The most distinctive residue of this site is an arginine, a long, positively charged side chain on a surface otherwise rich in leucine, glycine and proline. Any binder that settles here has to deal with that charge as well as with its greasy neighbors. The target is ferrous iron transport protein A from Paenibacillus, and the sequence shown may be one domain of it. The binder is a 75-residue miniprotein.

Target sequence: MPEHISLLRIPMGQTVRLQSLASLHPSLRRRLTDMGIDEGSIIRLKKISLLGGPIVIECNGQLIGLRQNQVKQLEVVPTWT
Starting binder sequence: MKEALKEFKKMSLEELKARFEQNNAEMEKTKDQTGGAIDFNPGAKDPALARYTHRLLLEMIMLEDLILEREAALQ

Modelled complex:
């Protein structure tokens, strides 16, 4: 059974795989899909603000900002070997 | 961005916090164009918006570093 971890718990610089977008508000899910970010996408955590600013991820060579309160329940799977 | 850092270093702690929140609020205004996901890349469909939000982000990173540094110095 794959171990699911919150995106907010991942160390900066770590690469993970998106497990599911089902927990996201439909408008955010649609936006991410439009940007080419889907279930199974490989993302790297670039920055987490300690003062409530956005989280920054990299996916498909793109930098994307996400609001932390919108992705608290987003689950990812570690990709390390 | 060296010029922005010089300006931020002259600001008081309260001014730095206000500017951080201002930039964060400006990013929130883009949510209708972004659906809540911000595209920072130069190759984005709206490059001007991407440059603007990228600048806001870079400034917030500098502001946060300065804020945390000064708060630690007060301890």
């Amino acid at each position: 059974m794959p171990e699911h971890i919150s995106l907010l718990r991942i160390p900066m610089g770590q690469t993970v795989r998106l497990q599911s977008l089902a927990s996201l508000h439909p408008s955010l899910r649609r936006r991410l899909t439009d940007m080419g970010i889907d279930e199974g996408s490989i993302i790297r955590l670039k920055k987490i603000s300690l003062l409530g600013g956005p989280i920054v991820i990299e996916c498909n060579g793109q930098l994307i900002g996400l609001r932390q309160n919108q992705v608290k329940q987003l689950e990812v799977v570690p990709t390390w070997t | 961005m060296k010029e922005a850092l010089k300006e931020f270093k002259k600001m008081s702690l309260e001014e730095l916090k206000a500017r951080f929140e201002q930039n964060n609020a400006e990013m929130e205004k883009t949510k209708d164009q972004t659906g809540g996901a911000i595209d920072f890349n130069p190759g984005a469909k709206d490059p001007a918006l991407a440059r603007y939000t990228h600048r806001l982000l870079l400034e917030m990173i500098m502001l946060e570093d300065l804020i945390l540094e000064r708060e630690a110095a007060l301890q």

The arginine is target Arg67. In the starting model, binder Glu28 formed a salt bridge with it, and the backbone of binder Met27 gave it a hydrogen bond. Both belong to the binder's second helix, where Phe20 also packed on target Leu51. The third helix covered the target loop from Ser49 to Pro54: Leu57 and Met60 lay on Pro54, Ile67 lay on Leu51, and Glu64 hydrogen-bonded to Ser49 and to the backbone of Leu50. Between the helices, a binder loop ran along a target strand, with Ile38 and Phe40 pairing backbone to backbone with Gly65 and Leu63. Everything said here about binding, structures and outcomes alike, was computed and not measured, so whether any of these designs really binds is unknown.

The first design put threonine in place of Glu28, on the second helix. Predicted affinity was essentially unchanged, and the incumbent stayed. Glu28 had held target Arg67 through opposite charge; threonine, short and uncharged, only grazed it, and Met27's backbone hydrogen bond to Arg67 went too. In exchange, binder Asn24 hydrogen-bonded to the backbone of Gly52 and the backbone of binder Gly36 to Gln70. These new polar contacts may have made up for the lost charge pair.

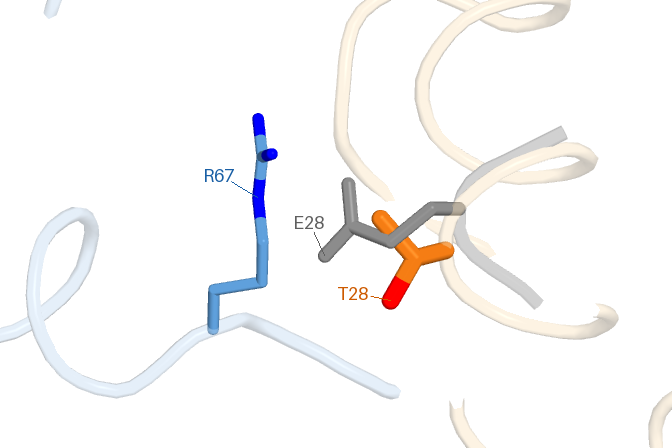
Close-up of threonine in place of Glu28, with the old side chain in gray, the new one in orange and target Arg67 in blue. Each close-up shows one of several predicted models, with close polar atoms joined by dashes; the text goes by what most predictions agree on, which may be fewer bonds.

Next came glycine in place of Glu64, on the third helix. This design was predicted to bind more weakly, so Glu64 was kept. The glutamate had hydrogen-bonded to target Ser49 and to the backbone of Leu50 while packing on Ser49 and Leu51. Glycine has no side chain to do any of this, which probably explains the loss, although the model could not place the new residue reliably.

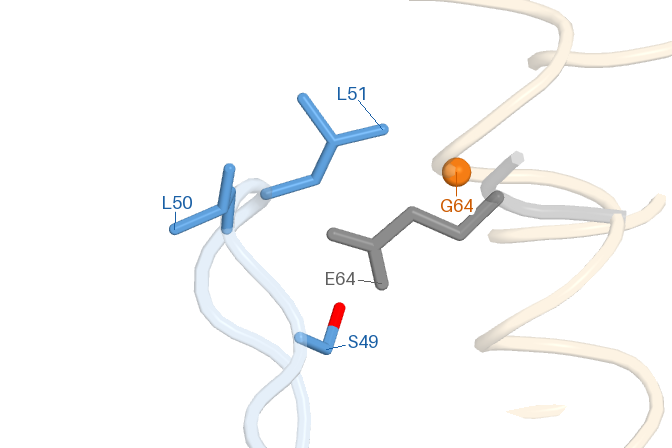
Close-up of glycine in place of Glu64, with target Ser49, Leu50 and Leu51.

Proline in place of Gly35, in the binder's loop, left the modelled interaction about as strong as before, and the swap was not carried forward. Gly35 had made only light contact with target Ser27, Leu28 and Arg31. With proline there, the residue's backbone hydrogen-bonded to Ser27. That single added contact was apparently too little to shift the prediction.

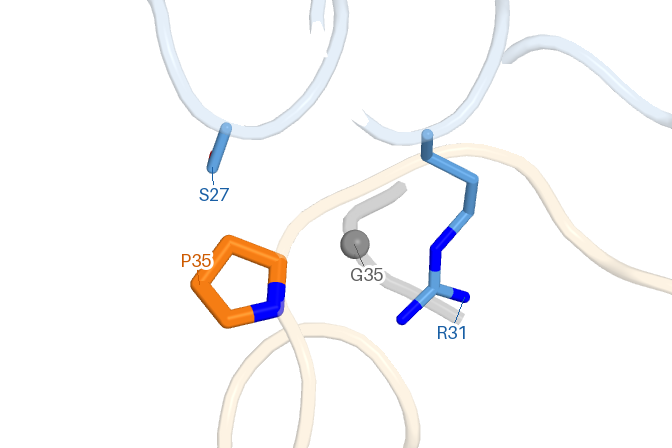
Close-up of proline in place of Gly35, with target Ser27 and Arg31.

The following design carried glutamate in place of Ala48, near the start of the third helix. The calculation saw no real difference, and the incumbent stood. Neither the alanine nor the glutamate had a steady contact with the target, so the added charge probably had nothing to act on.

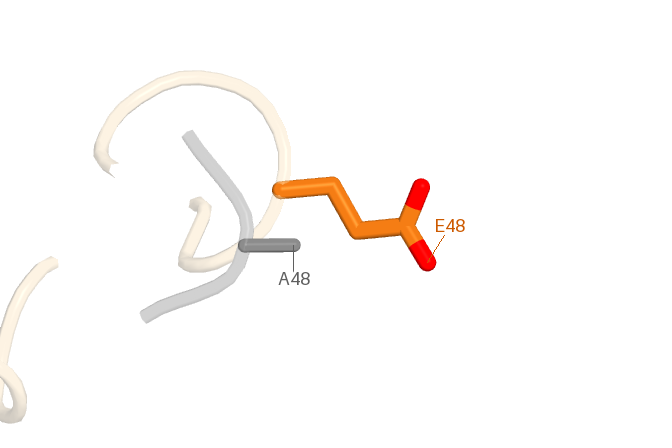
Close-up of glutamate in place of Ala48, where no target residue is close enough to be drawn.

Tyrosine in place of Gly36, in the loop, was neither favored nor disfavored by the calculation, and glycine stayed. Gly36 had brushed several target residues, among them Leu28, Arg67 and Gln70. Tyrosine packed on His25, Ser27 and Leu28, and its backbone hydrogen-bonded to Gln70. Met27's backbone hydrogen bond to Arg67 disappeared, however, which may have offset what the larger aromatic surface gained.

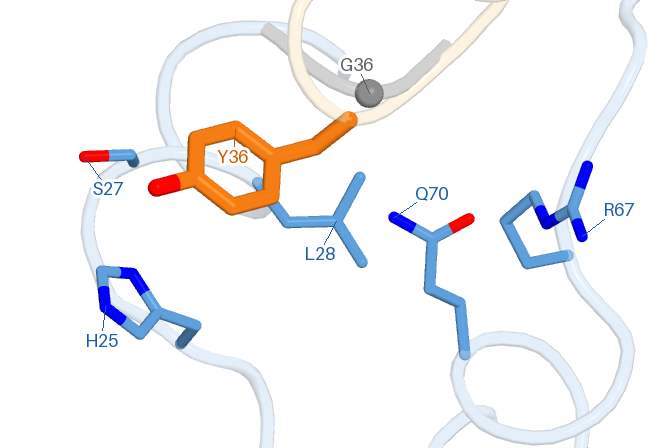
Close-up of tyrosine in place of Gly36, with target His25, Ser27, Leu28, Arg67 and Gln70.

Leucine in place of Asn24, on the second helix, gave a predicted affinity level with the incumbent's, which was retained. The asparagine had only skimmed target Gly52, Gly53 and Pro54, and leucine did little more against the two glycines. Binder Ile38 now packed on Pro54. Leucine's greasy side chain probably found too little surface here to matter.

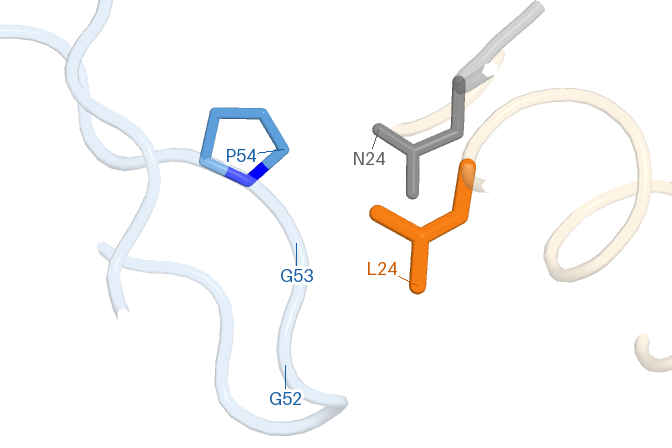
Close-up of leucine in place of Asn24, with target Gly52, Gly53 and Pro54.

Then tryptophan was tried in place of Phe20, on the second helix. Predicted affinity held steady, and Phe20 remained. The phenylalanine had packed on target Leu51; the larger tryptophan kept that contact and spread onto Gly52 and Gly53. Since both residues are aromatic and both covered the leucine, the extra reach onto glycine was perhaps worth little.

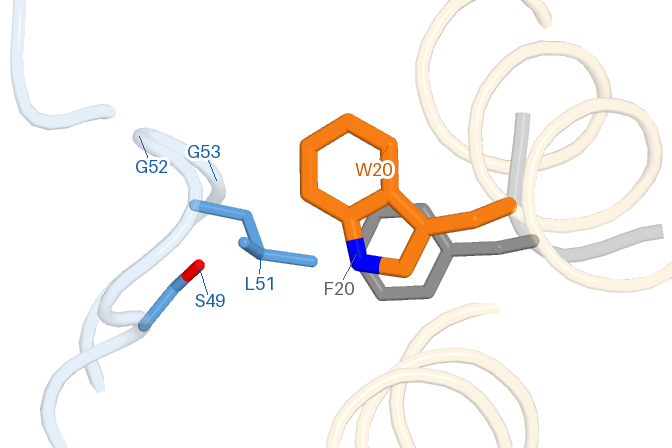
Close-up of tryptophan in place of Phe20, with target Ser49, Leu51, Gly52 and Gly53.

On the third helix, phenylalanine in place of Leu68 also came out about equal to the incumbent, and leucine was kept. Leu68 had touched target Leu50 and Leu51 lightly, whereas phenylalanine packed firmly on both. Elsewhere, binder Lys31 came to rest on Gln70. The contacts alone do not show why this fuller packing brought no predicted gain.

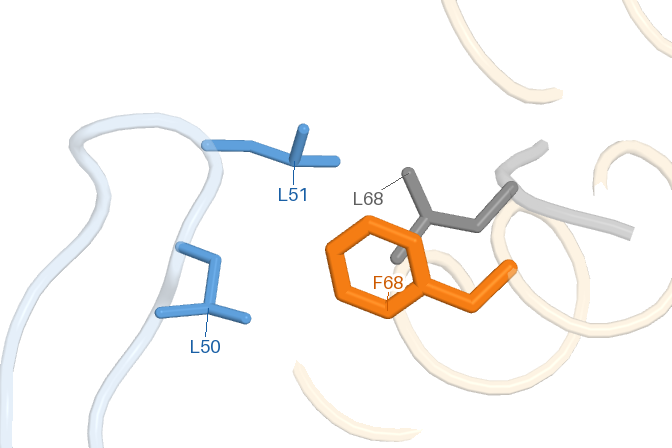
Close-up of phenylalanine in place of Leu68, with target Leu50 and Leu51.

One design paired two swaps: leucine in place of Phe40, in the loop, and methionine in place of Leu57, on the third helix. Together they left predicted affinity where it was, and neither was adopted. Leu40 kept the backbone pairing with target Leu63 and packed on Leu63 and Val56, giving up Ile64. Met57 stayed on Pro54 but exchanged Val56 for Gly65. One hydrophobic side chain had replaced another at each position, which may be why so little changed.

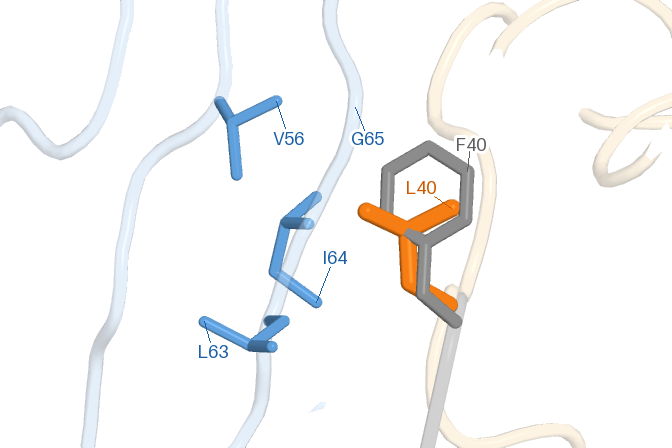
Close-up of leucine in place of Phe40, with target Val56, Leu63, Ile64 and Gly65.

Isoleucine in place of Phe40, this time alone, again made no appreciable difference to the predicted binding, and phenylalanine stayed. Isoleucine packed on target Leu63 but lost both the contact with Ile64 and the backbone pairing with Leu63. A hydrophobic side chain on Leu63 was common to every version tried here, and that may be what the position chiefly needs.

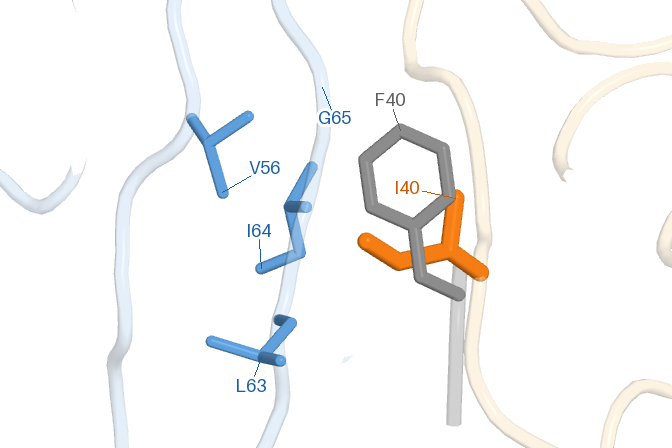
Close-up of isoleucine in place of Phe40, with target Val56, Leu63, Ile64 and Gly65.

Tyrosine in place of Ile61, on the third helix, was predicted to bind more tightly, and this design became the incumbent. Ile61 had done no more than graze target Lys47. Tyrosine packed on Lys47, Ile48 and Ser49, and its side chain hydrogen-bonded to the backbone of Ser49 and Pro54. Binder Asp39 lost its packing on Met35. The likely advantage is that tyrosine offers both a broad aromatic face and a polar hydroxyl, where isoleucine has neither.

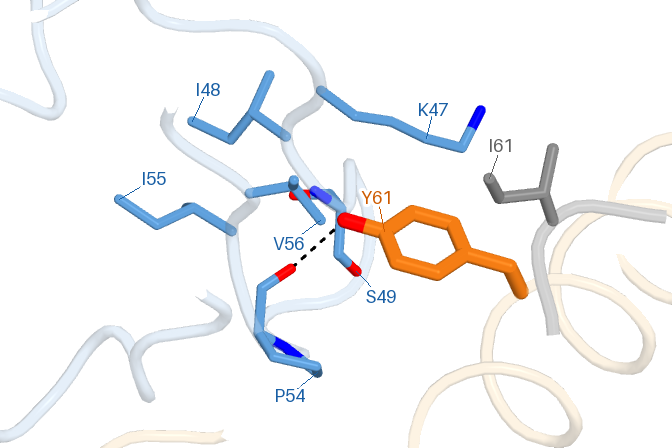
Close-up of tyrosine in place of Ile61, with target Lys47, Ile48, Ser49, Pro54, Ile55 and Val56.

With Tyr61 in place, methionine was tried in place of Glu64. The modelled interaction got weaker, and the glutamate stayed. Methionine still packed on target Ser49 and Leu51, and added Ile48, but the hydrogen bonds to Ser49 and to the backbone of Leu50 were gone. Nearby, Tyr61 moved its hydrogen bonding from the backbone of Ser49 to that of Lys47 and packed on Val56. Glycine had failed to improve this position as well, so the glutamate's polar contacts, which neither replacement could make, were probably what counted.

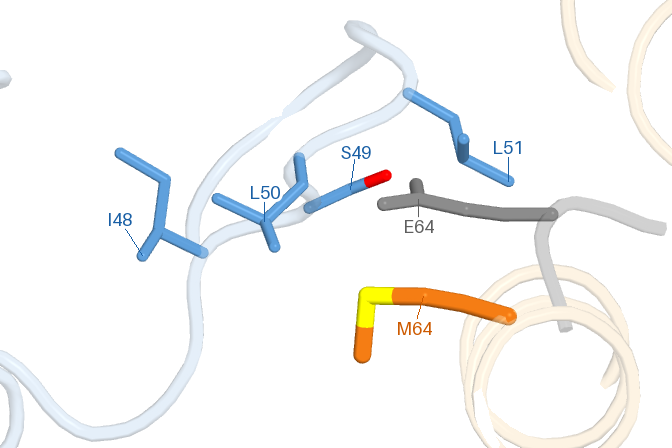
Close-up of methionine in place of Glu64, with target Ile48, Ser49, Leu50 and Leu51.

Phenylalanine in place of Lys31, on the second helix, was favored by the calculation, and it joined Tyr61 in the incumbent. The lysine had held its positive charge close to the like charge of target Arg67. Phenylalanine instead packed on Arg67, Pro54, Gly65 and Leu66. Around it, binder Glu28 packed on Arg67, binder Asp32 formed a salt bridge with Arg67, and the backbone of binder Thr34 hydrogen-bonded to target Arg31. There were costs: Phe20 left Gly53, Ile38 lost its packing on Gly65, and Asp39 gave up a salt bridge with target Arg31. Removing a charge clash while adding hydrophobic surface probably outweighed them.

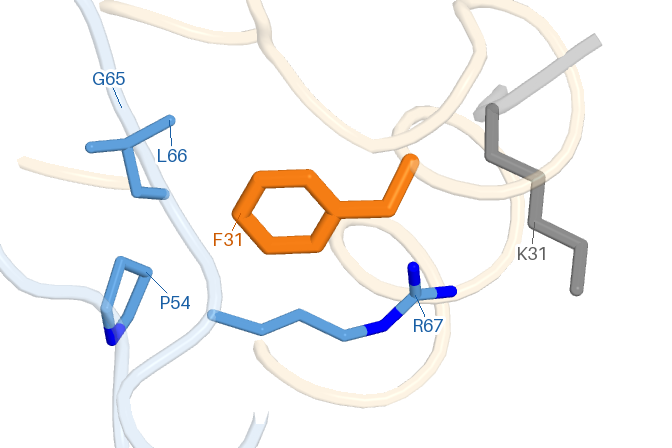
Close-up of phenylalanine in place of Lys31, with the old binder laid onto the new pose and target Pro54, Gly65, Leu66 and Arg67.

Methionine in place of Leu68, on the third helix, matched the incumbent in predicted affinity, and leucine stayed once more. Both side chains packed on target Leu50. They are similar in size and equally greasy, so a near-tie is unsurprising.

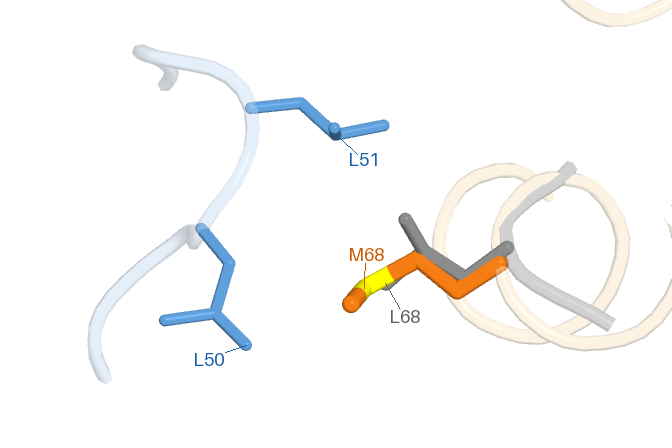
Close-up of methionine in place of Leu68, with target Leu50 and Leu51.

Serine in place of Ala37, in the loop, was strongly disfavored by the calculation, and the alanine was kept. The change adds just a hydroxyl group. Ala37 had hydrogen-bonded to target Arg31 through its backbone; in the new model the bond to Arg31 came from the serine side chain. That modest exchange does not account for so large a predicted drop, and the contacts offer no better explanation.

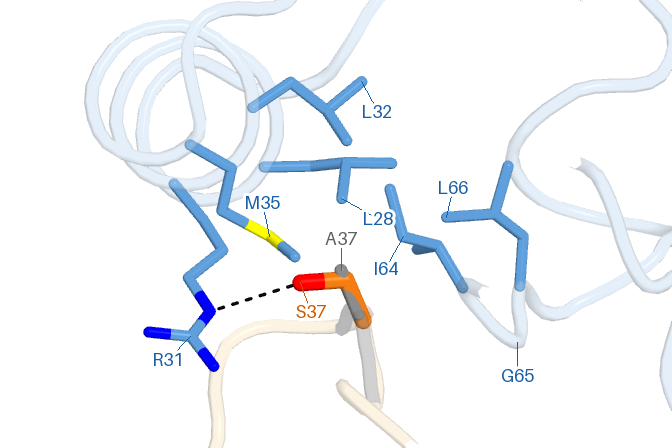
Close-up of serine in place of Ala37, with target Leu28, Arg31, Leu32, Met35, Ile64, Gly65 and Leu66.

Another paired design put tyrosine in place of Ile38 and aspartate in place of Asn41, both in the loop. Predicted affinity decreased sharply, and both original residues stayed. Tyr38 kept the backbone pairing with target Gly65 and packed on Gly65 and Pro54. Asp41 merely brushed Gln62, where Asn41 had packed on it and hydrogen-bonded to the backbone of Leu63. Binder Phe31 lost Pro54, Gly65 and Leu66 and turned up against Gln70. The bulkier tyrosine may have crowded Phe31 out, but the two swaps were never separated, so neither can be blamed alone.

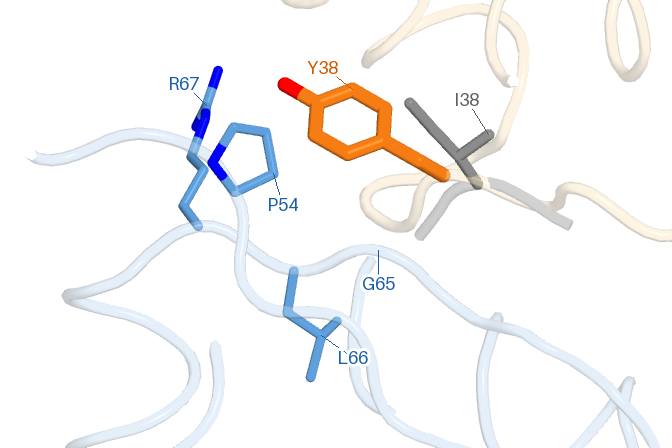
Close-up of tyrosine in place of Ile38, with target Pro54, Gly65, Leu66 and Arg67.

A further pair set asparagine in place of Gly35, in the loop, and serine in place of Thr53, on the third helix. This design was predicted to bind more tightly than the incumbent, and both swaps were carried forward. Gly35 had only skirted target Ser27, Leu28 and Arg31, while Asn35 packed on Arg31, as binder Ala37 now did too. Position 53 had no steady target contact before or after. The contacts therefore point toward asparagine, whose side chain gives Arg31 something to rest on, but no design tested it alone.

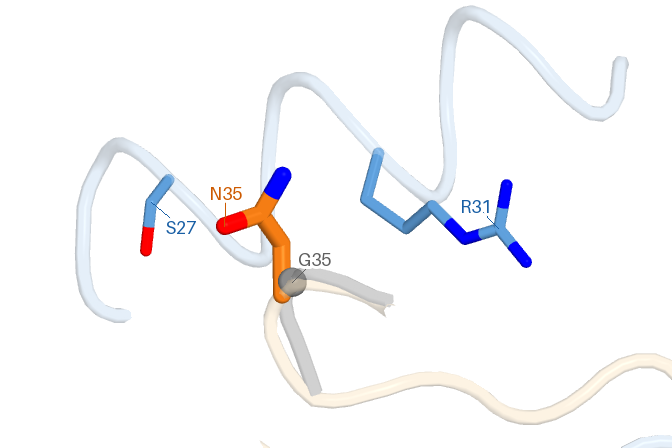
Close-up of asparagine in place of Gly35, with target Ser27 and Arg31.

That design was the best of the run, and its predicted affinity was far above the starting binder's. It carried Phe31, Asn35, Ser53 and Tyr61. In its model, Phe31 lay on target Pro54, Gly65, Leu66 and Arg67, with Glu28 and Asp32 both in salt bridges to Arg67. Tyr61 packed on Lys47, though the hydrogen bonds seen when it was introduced no longer appeared.

Best binder sequence: MKEALKEFKKMSLEELKARFEQNNAEMEKTFDQTNGAIDFNPGAKDPALARYSHRLLLEMYMLEDLILEREAALQ

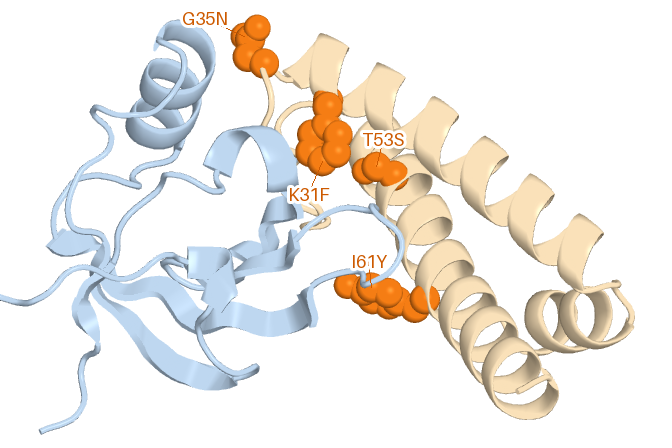
The whole final complex, with the target in pale blue, the binder in pale orange and the side chains that differ from the start as orange spheres.

What this target wanted, as far as the predictions go, was a binder that treated its charged and greasy parts differently. Around Arg67, they favored an aromatic side chain at binder position 31 over a lysine that repeats the arginine's charge. Acidic neighbors at 28 and 32 suited that arginine in the best model, yet losing Glu28 cost nothing noticeable in the starting design, so its salt bridge was not shown to be essential. At position 64, facing Ser49 and Leu50, they favored glutamate: both glycine and methionine, which lack its hydrogen-bonding group, weakened the predicted binding. Tyrosine suited position 61, beside Lys47.

Positions 20, 40 and 68 needed hydrophobic side chains but tolerated changes of shape, so refining them promised little. Position 48, out of reach of the target, was equally unresponsive. The loop called for more caution. The predictions favored leaving Ala37 alone, even against a change as small as serine, and avoiding tyrosine at 38 together with aspartate at 41, though which of those did the harm remains open. Asparagine at 35 looked promising against target Arg31, with the reservation that it was tested only alongside serine at 53.